Scientist: The target is an antibiotic biosynthesis monooxygenase from Alphaproteobacteria: MVFEIARLTIDPPRAAEFEAAVAQAESLFRADAGCTGFALQRVEEEAGGYQLVVGWTSIAAHNDVFRATQNFQDWRALAGPFFTEPPQVIHTSTVIGTVSIA

The starting design is this 75-residue minibinder: MSREERIEIMLELLRFFFRNGYMSERAYRRYRRRLRRIRRGGGEDDEEFRSLLRFARRWVRFYWDDYEYRLRQAQ

Backbone model:
């Protein structure tokens, strides 16, 4: 199990509209068999900065399976119009402690 | 391919990205303005052009290879 960590940057005045779009998109992620959790976090130090955190059974479940689905395209259509910069994505594993976003 | 032709291809790619929901209107207008300035020659700068190409490639890499091919043709 890994976490997708996606840094997203949007125009700050559109924050409420963006957050509503991400809330609408949550089911697109959770319906995917590889998805183990979903959360959107605001970056407190940066207006318009967000971190999308998604649990995946593997990196391949995200990159090779989910990103090839219509659900990914629906997510892109909902969120893409807000992005002022390309999303930056890494994947992490928890090596110490416990993290749950189920 | 000439610099002017590359700029026109980049403008077409930006319009596609905006119209199809890949980026915000604010990002689209800012990037388009920079390219139009370079095209007019008043702010012509090889480093600015290369910076814009690197920026466009980051968008394509995130959104998959079928448009990355078109972006590479702009180089």
């Amino acid at each position: 199990m890994v976490f997708e960590i996606a840094r997203l940057t949007i125009d700050p005045p559109r924050a409420a509209e963006f957050e509503a779009a991400v809330a609408q998109a949550e089911s697109l992620f959770r319906a995917d068999a590889g998805c183990t959790g979903f959360a959107l976090q605001r970056v407190e130090e940066e207006a318009g900065g967000y971190q999308l955190v998604v649990g995946w059974t593997s990196i391949a479940a995200h990159n090779d399976v989910f990103r090839a689905t219509q659900n990914f395209q629906d997510w892109r259509a909902l969120a893409g119009p807000f992005f002022t910069e390309p999303p930056q994505v890494i994947h992490t594993s928890t090596v110490i402690g416990t993290v749950s976003i189920a | 391919m000439s610099r002017e032709e590359r700029i026109e291809i980049m403008l077409e790619l930006l319009r596609f990205f905006f119209r199809n929901g890949y980026m915000s209107e604010r990002a689209y207008r800012r990037y388009r303005r920079r390219l139009r300035r370079i095209r007019r020659g008043g702010g012509e700068d090889d480093e600015e052009f290369r910076s814009l190409l690197r920026f466009a490639r980051r968008w394509v890499r995130f959104y998959w290879d079928d448009y990355e091919y078109r972006l590479r043709q702009a180089q």

How does it sit?

Colleague: The structures and every effect on binding are computational calls, not measurements. The binder's Asn20, Tyr22 and Tyr63 meet target Arg76. Its loop residue Ser24 hydrogen-bonds backbone to backbone with target Phe83, while on helix 2, Arg26 pairs with target Asp11 and Ala27 rests against target Thr84. Helix 3 lays Arg58, Trp59 and Phe62 along the target's stretch from Phe83 to Val89.

Scientist: With p.Phe62Tyr and p.Trp64Tyr together in helix 3, would the binder hold on more firmly?

Colleague: Yes, more firmly, by prediction, so this candidate becomes the parent sequence. Tyr62 keeps its predecessor's contacts with target Arg67, Pro87 and Val89 and adds a hydrogen bond to target Trp75. Position 64 only grazes target Arg67 either way. Elsewhere, binder Arg30 gains a salt bridge to target Glu85, and binder Arg61 and Tyr63 reach target Arg67 and Phe72, respectively. The new hydroxyl may help, but the replacements can't be credited separately.

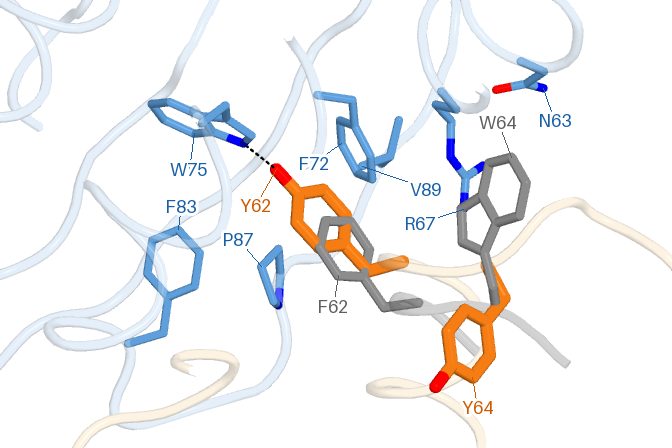
The p.Phe62Tyr and p.Trp64Tyr replacements near target Arg67, Trp75 and Pro87, with old side chains gray, new ones orange and target residues blue. In every panel, a dashed line is a polar contact in that particular model; a bond that most other predictions lack is treated as absent in the text.

Scientist: Is binding stronger or weaker with p.Arg30Lys plus p.Arg70Tyr?

Colleague: Weaker, in the prediction. On helix 2, Arg30 bonds to target Glu85 and the backbone of target Thr84; lysine keeps the charge but holds neither. Position 70 makes no lasting contact either way. Losing arginine's reach and branched tip is a plausible cause, though the pairing leaves it uncertain.

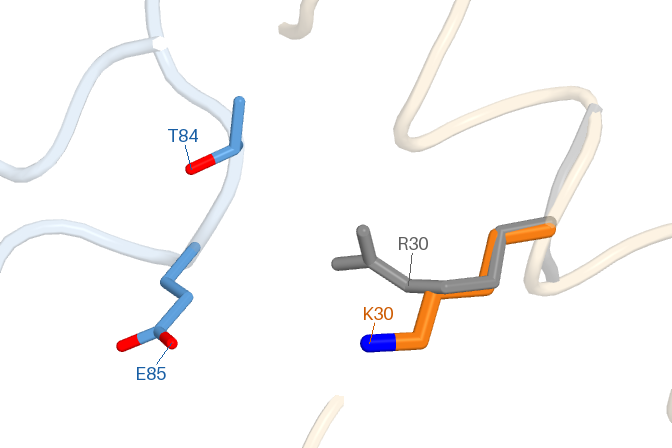
The p.Arg30Lys replacement beside target Thr84 and Glu85.

Scientist: Would p.Tyr62Val count as affinity-maturing?

Colleague: No, it erodes predicted affinity. Valine keeps the backbone hydrogen bond to target Arg67 but loses target Trp75, Pro87 and Val89, and binder Trp59 and Tyr63 also shed contacts. It seems too short to replace the ring.

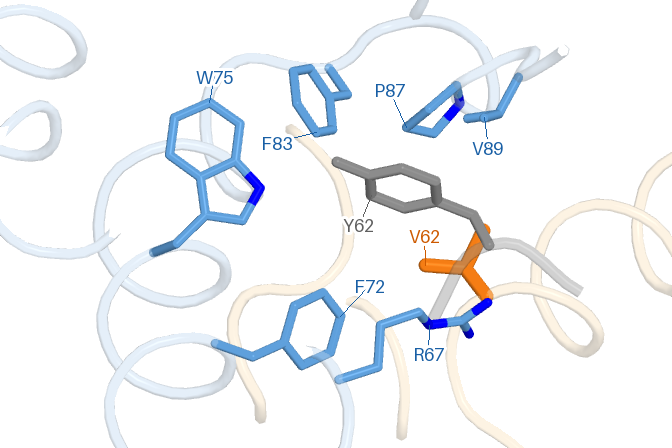
The p.Tyr62Val replacement with target Arg67, Trp75, Pro87 and Val89.

Scientist: Would p.Phe55Tyr give a firmer hold?

Colleague: Yes, a firmer one is predicted, and it joins the parent sequence. On helix 3, Phe55 only brushes target Glu85 and Pro86, whereas tyrosine settles against Pro86. Aromatic rings pair well with proline, which may explain the gain.

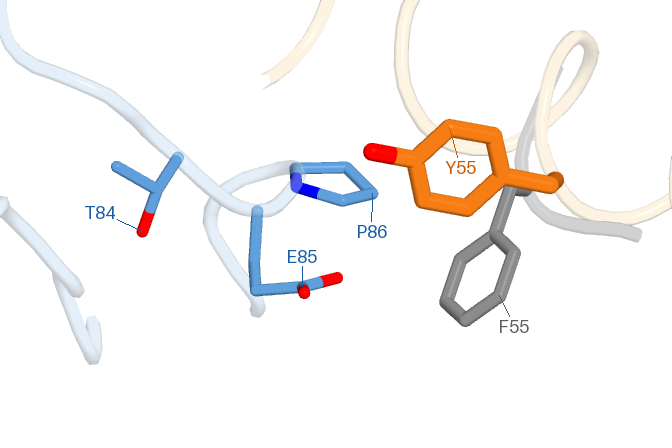
The p.Phe55Tyr replacement near target Thr84, Glu85 and Pro86.

Scientist: Which word fits p.Arg30Tyr, stronger or weaker?

Colleague: Weaker, as modelled. Like lysine, tyrosine loses the bonds to target Thr84 and Glu85, suggesting that this pose favors arginine specifically.

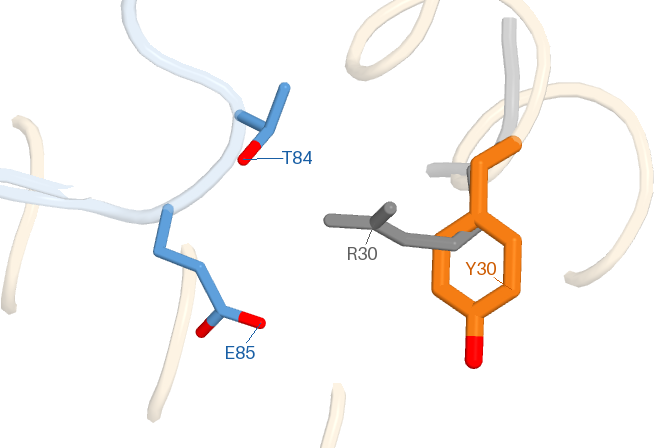
The p.Arg30Tyr replacement beside target Thr84 and Glu85.

Scientist: Do p.Arg61Pro and p.Gln73Ala together mature affinity?

Colleague: No, predicted affinity falls sharply. In the parent sequence, Arg61's backbone hydrogen-bonds to target Arg67, and binder Gln73 has no stable contact. The candidate can't be placed reliably. Proline may disrupt helix 3, though its effect isn't isolated.

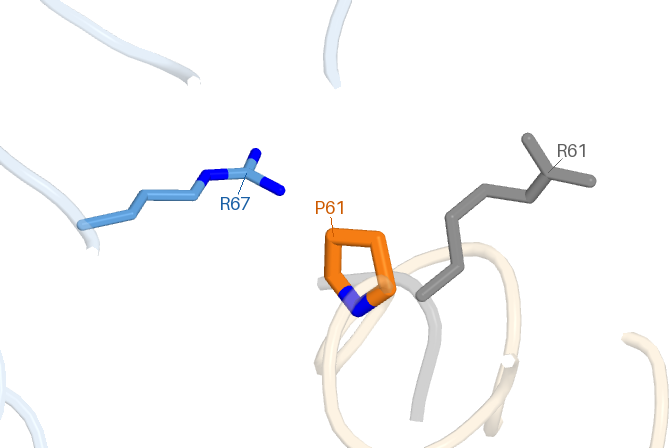
The p.Arg61Pro replacement overlaid on the parent sequence's pose, near target Arg67.

Scientist: Had the binder carried p.Ala27Glu, would it grip more firmly?

Colleague: No, the predicted grip is far looser. Ala27 fits against target Thr84, and with glutamate no dependable arrangement emerges. A larger, charged side chain probably crowds that spot.

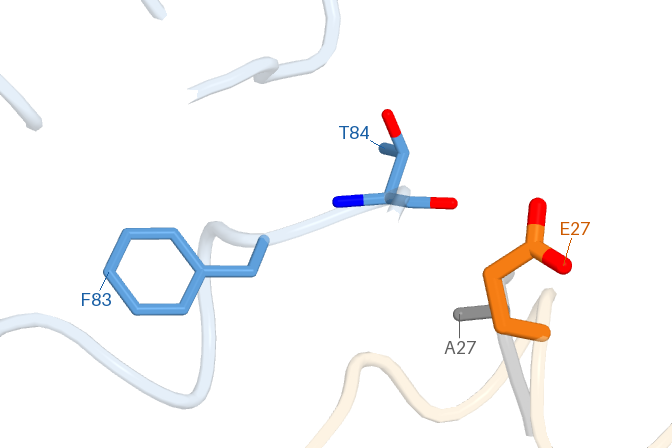
The p.Ala27Glu replacement beside target Phe83 and Thr84.

Scientist: Stronger or weaker for p.Tyr22Glu?

Colleague: Much weaker, by prediction. The loop's Tyr22 lies against target Arg76, and without it the docking becomes uncertain. Glutamate could pair with arginine in principle, but apparently can't replace the ring's broad face.

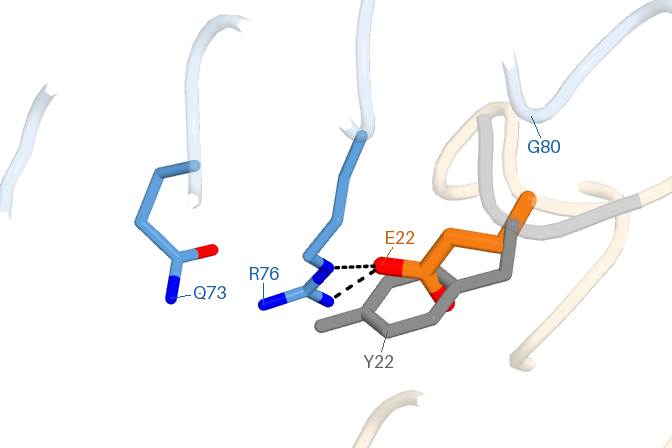
The p.Tyr22Glu replacement near target Gln73, Arg76 and Gly80.

Scientist: Is p.Asp66Asn an affinity-maturing replacement?

Colleague: Yes, it raises predicted affinity and is carried forward. Asp66, on helix 3, has no persistent contact, while asparagine hydrogen-bonds to target Arg67 and rests against it. The pose also shifts. Binder Arg58 gains a salt bridge to target Glu85, Tyr55 bonds to the target's Thr84 backbone, and Arg26 presses on target Asp11. Binder Arg30 loses both its bonds, and Ser24 loses one to target Phe83. The benefit may come from this whole rearrangement, since charge alone would favor aspartate beside arginine.

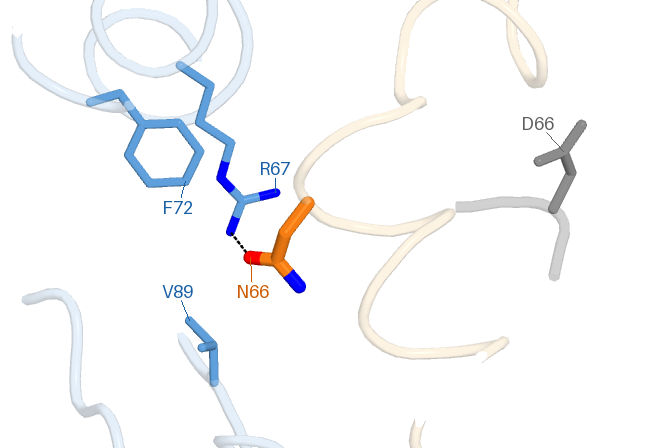
The p.Asp66Asn replacement near target Arg67, Phe72 and Val89, with the old binder overlaid on the new pose.

Scientist: Would the binder hold more firmly with p.Tyr69Asp?

Colleague: No, about as firmly as before, in the prediction. Tyr69, late in helix 3, only skims target Asn63 and Arg67, so aspartate's lack of contact seems to cost little.

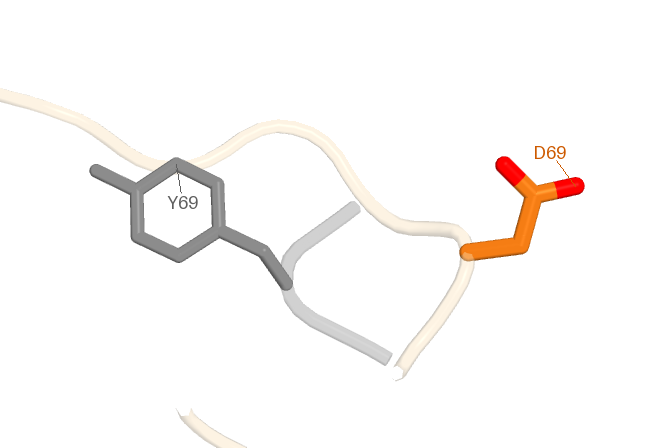
The p.Tyr69Asp replacement, with the old binder overlaid on the new pose and no target residue close enough to draw.

Scientist: And p.Tyr69Leu, stronger or weaker?

Colleague: Neither; predicted binding is about equal, and the parent sequence keeps tyrosine. Leucine just grazes target Arg67. With aromatic, acidic and aliphatic residues faring alike, the position looks peripheral.

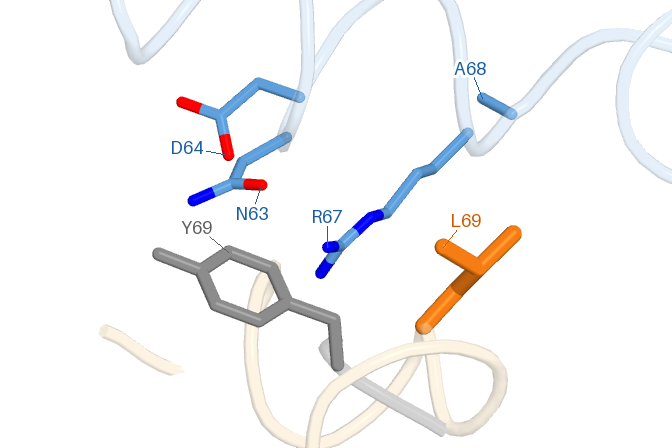
The p.Tyr69Leu replacement near target Asn63, Asp64 and Arg67.

Scientist: Does p.Tyr62Asn mature affinity?

Colleague: No, it greatly erodes computed affinity. In the shifted pose, Tyr62 covers target Pro86 and Pro87. Asparagine yields no trustworthy placement, probably because a small amide can't cover those nonpolar rings.

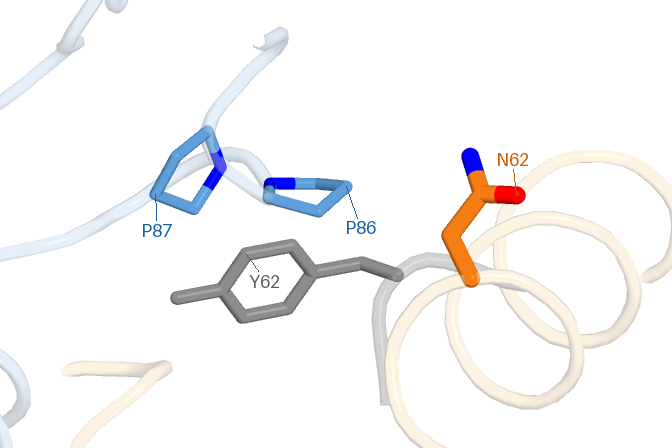
The p.Tyr62Asn replacement overlaid on the parent sequence's pose, beside target Pro86 and Pro87.

Scientist: Would p.Ser24Ala with p.Arg58Phe tighten the hold?

Colleague: No, the expected hold is far weaker. Ser24 sits against target Phe82 and bonds to the Phe83 backbone, while Arg58 pairs with target Glu85 and touches Pro86. The candidate has no convincing fit. It gives up both a hydroxyl and a positive charge, and either could matter.

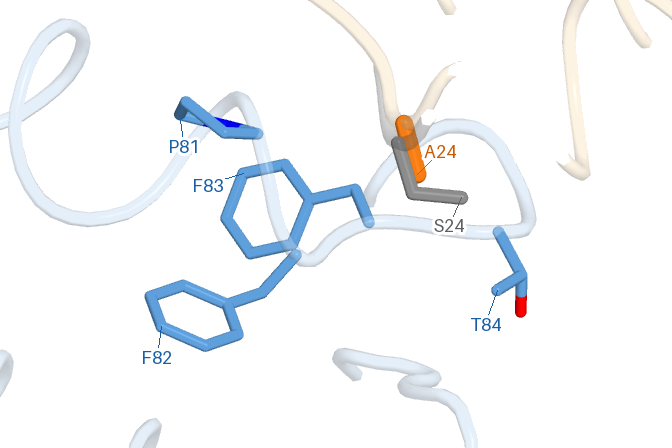
The p.Ser24Ala replacement near target Phe82, Phe83 and Thr84.

Scientist: Is the p.Trp59Lys candidate stronger or weaker?

Colleague: Far weaker, as predicted. Trp59 spreads over target Glu85 and Pro86, and lysine leaves the binder's position unresolved. A possible charge pair with the glutamate seems a poor trade for the large, flat indole.

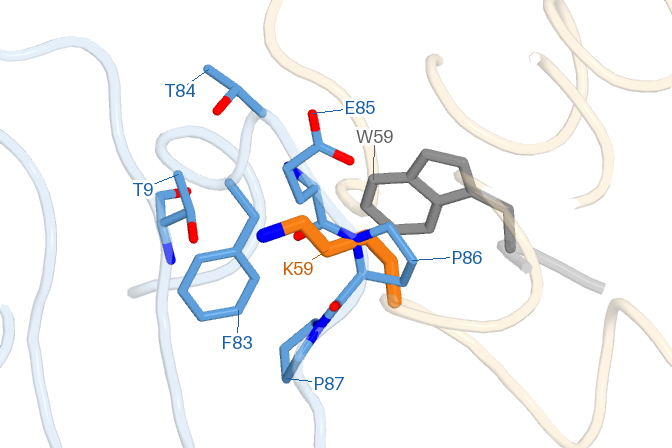
The p.Trp59Lys replacement overlaid on the parent sequence's pose, near target Glu85 and Pro86.

Scientist: Would you call p.Ser24Val affinity-maturing?

Colleague: No, modelled affinity drops steeply, with no reliable docking. Serine lies close enough for its backbone to bond with target Phe83. Branched valine may crowd that approach beside target Phe82, or the hydroxyl may be needed.

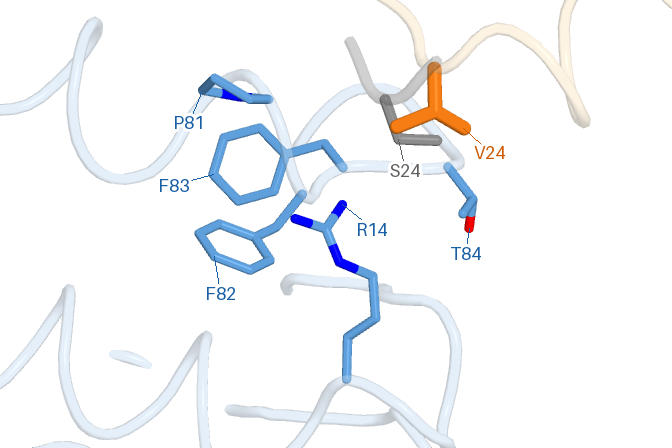
The p.Ser24Val replacement near target Pro81, Phe82 and Phe83.

Scientist: Would p.Tyr62Asp make the binder cling more firmly?

Colleague: No, much less firmly, by prediction, and its placement is doubtful. Aspartate offers a charge where tyrosine covers target Pro86 and Pro87. Taken with valine and asparagine, this points to a need for the ring.

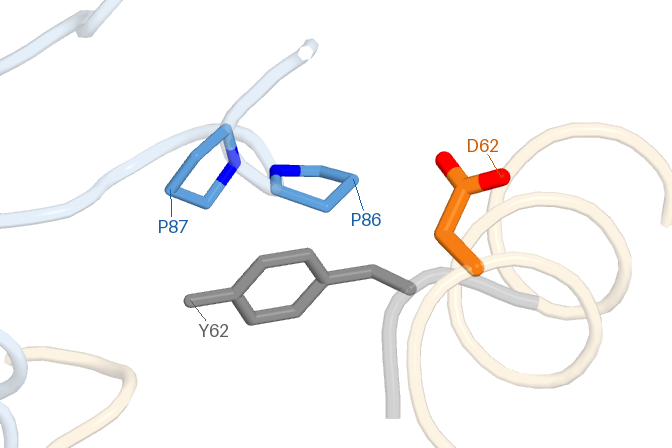
The p.Tyr62Asp replacement overlaid on the parent sequence's pose, beside target Pro86 and Pro87.

Scientist: Stronger or weaker with p.Arg58Val?

Colleague: Much weaker, in the prediction. Valine still touches target Pro86 but can't form the salt bridge to Glu85. The pose moves, and binder Ser24 and Arg30 gain hydrogen bonds, but binder Arg26, Tyr55 and Tyr62 lose contacts with target Asp11, Thr84 and Pro86, respectively. The salt bridge probably anchors the parent sequence's arrangement.

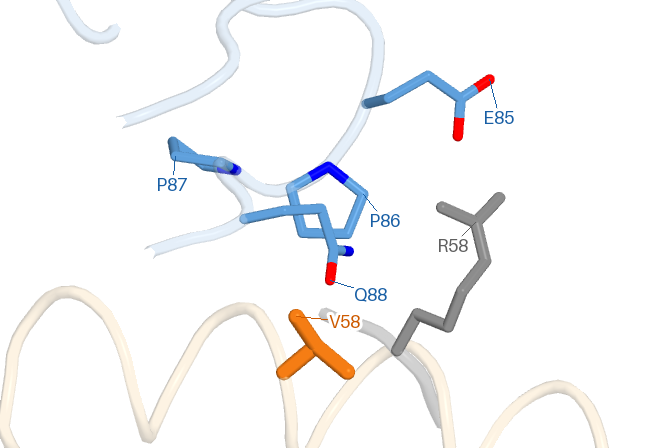
The p.Arg58Val replacement near target Glu85, Pro86 and Pro87.

Scientist: Does p.Tyr22Lys mature affinity?

Colleague: No, it cuts predicted affinity heavily and leaves no credible pose. Lysine could repel target Arg76, but glutamate fares poorly too, so losing the ring against that arginine is the likelier shared cause.

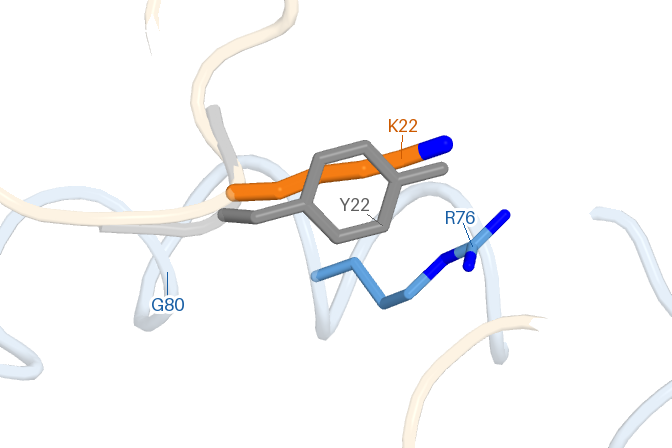
The p.Tyr22Lys replacement near target Arg76 and Gly80.

Scientist: Which design comes out best overall?

Colleague: The one carrying p.Phe55Tyr, p.Phe62Tyr, p.Trp64Tyr and p.Asp66Asn. Its interface is confidently modelled, and its predicted binding is far better than the starting design's.

Its sequence is: MSREERIEIMLELLRFFFRNGYMSERAYRRYRRRLRRIRRGGGEDDEEFRSLLRYARRWVRYYYDNYEYRLRQAQ

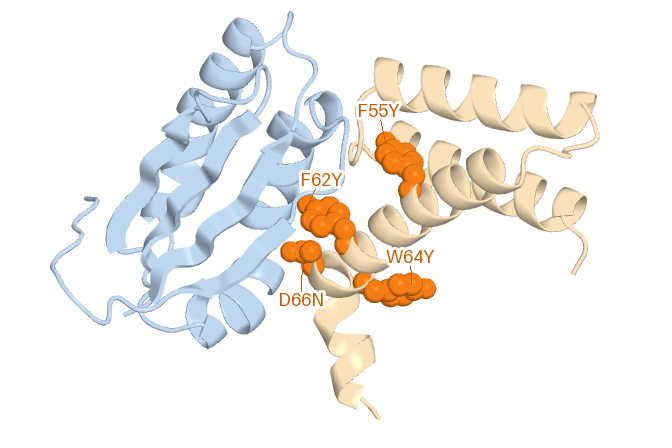
The final complex, with the target pale blue, the binder pale orange and side chains that differ from the start as orange spheres.

Scientist: What does this target want from a binder?

Colleague: The predictions favor aromatic cover for the target's Thr84 to Pro87 loop, from binder Tyr55, Trp59 and Tyr62, with Arg58 pairing with target Glu85. They favor a ring at binder position 22 against target Arg76, and small residues, Ser24 and Ala27, where the binder approaches target Phe82 to Thr84. Neutral Asn66 is preferred to aspartate beside target Arg67. Binder Arg26 also pairs with target Asp11, and Tyr67 lies against target Phe72 and Arg76, though neither is varied here.

Position 69 appears tolerant, and Arg30 helps in the earlier pose but loses its bonds after the shift. The predictions argue against trading the rings at 22, 59 or 62 for smaller or charged side chains, enlarging 24 or 27, removing the charge at 58, and probably putting proline within helix 3.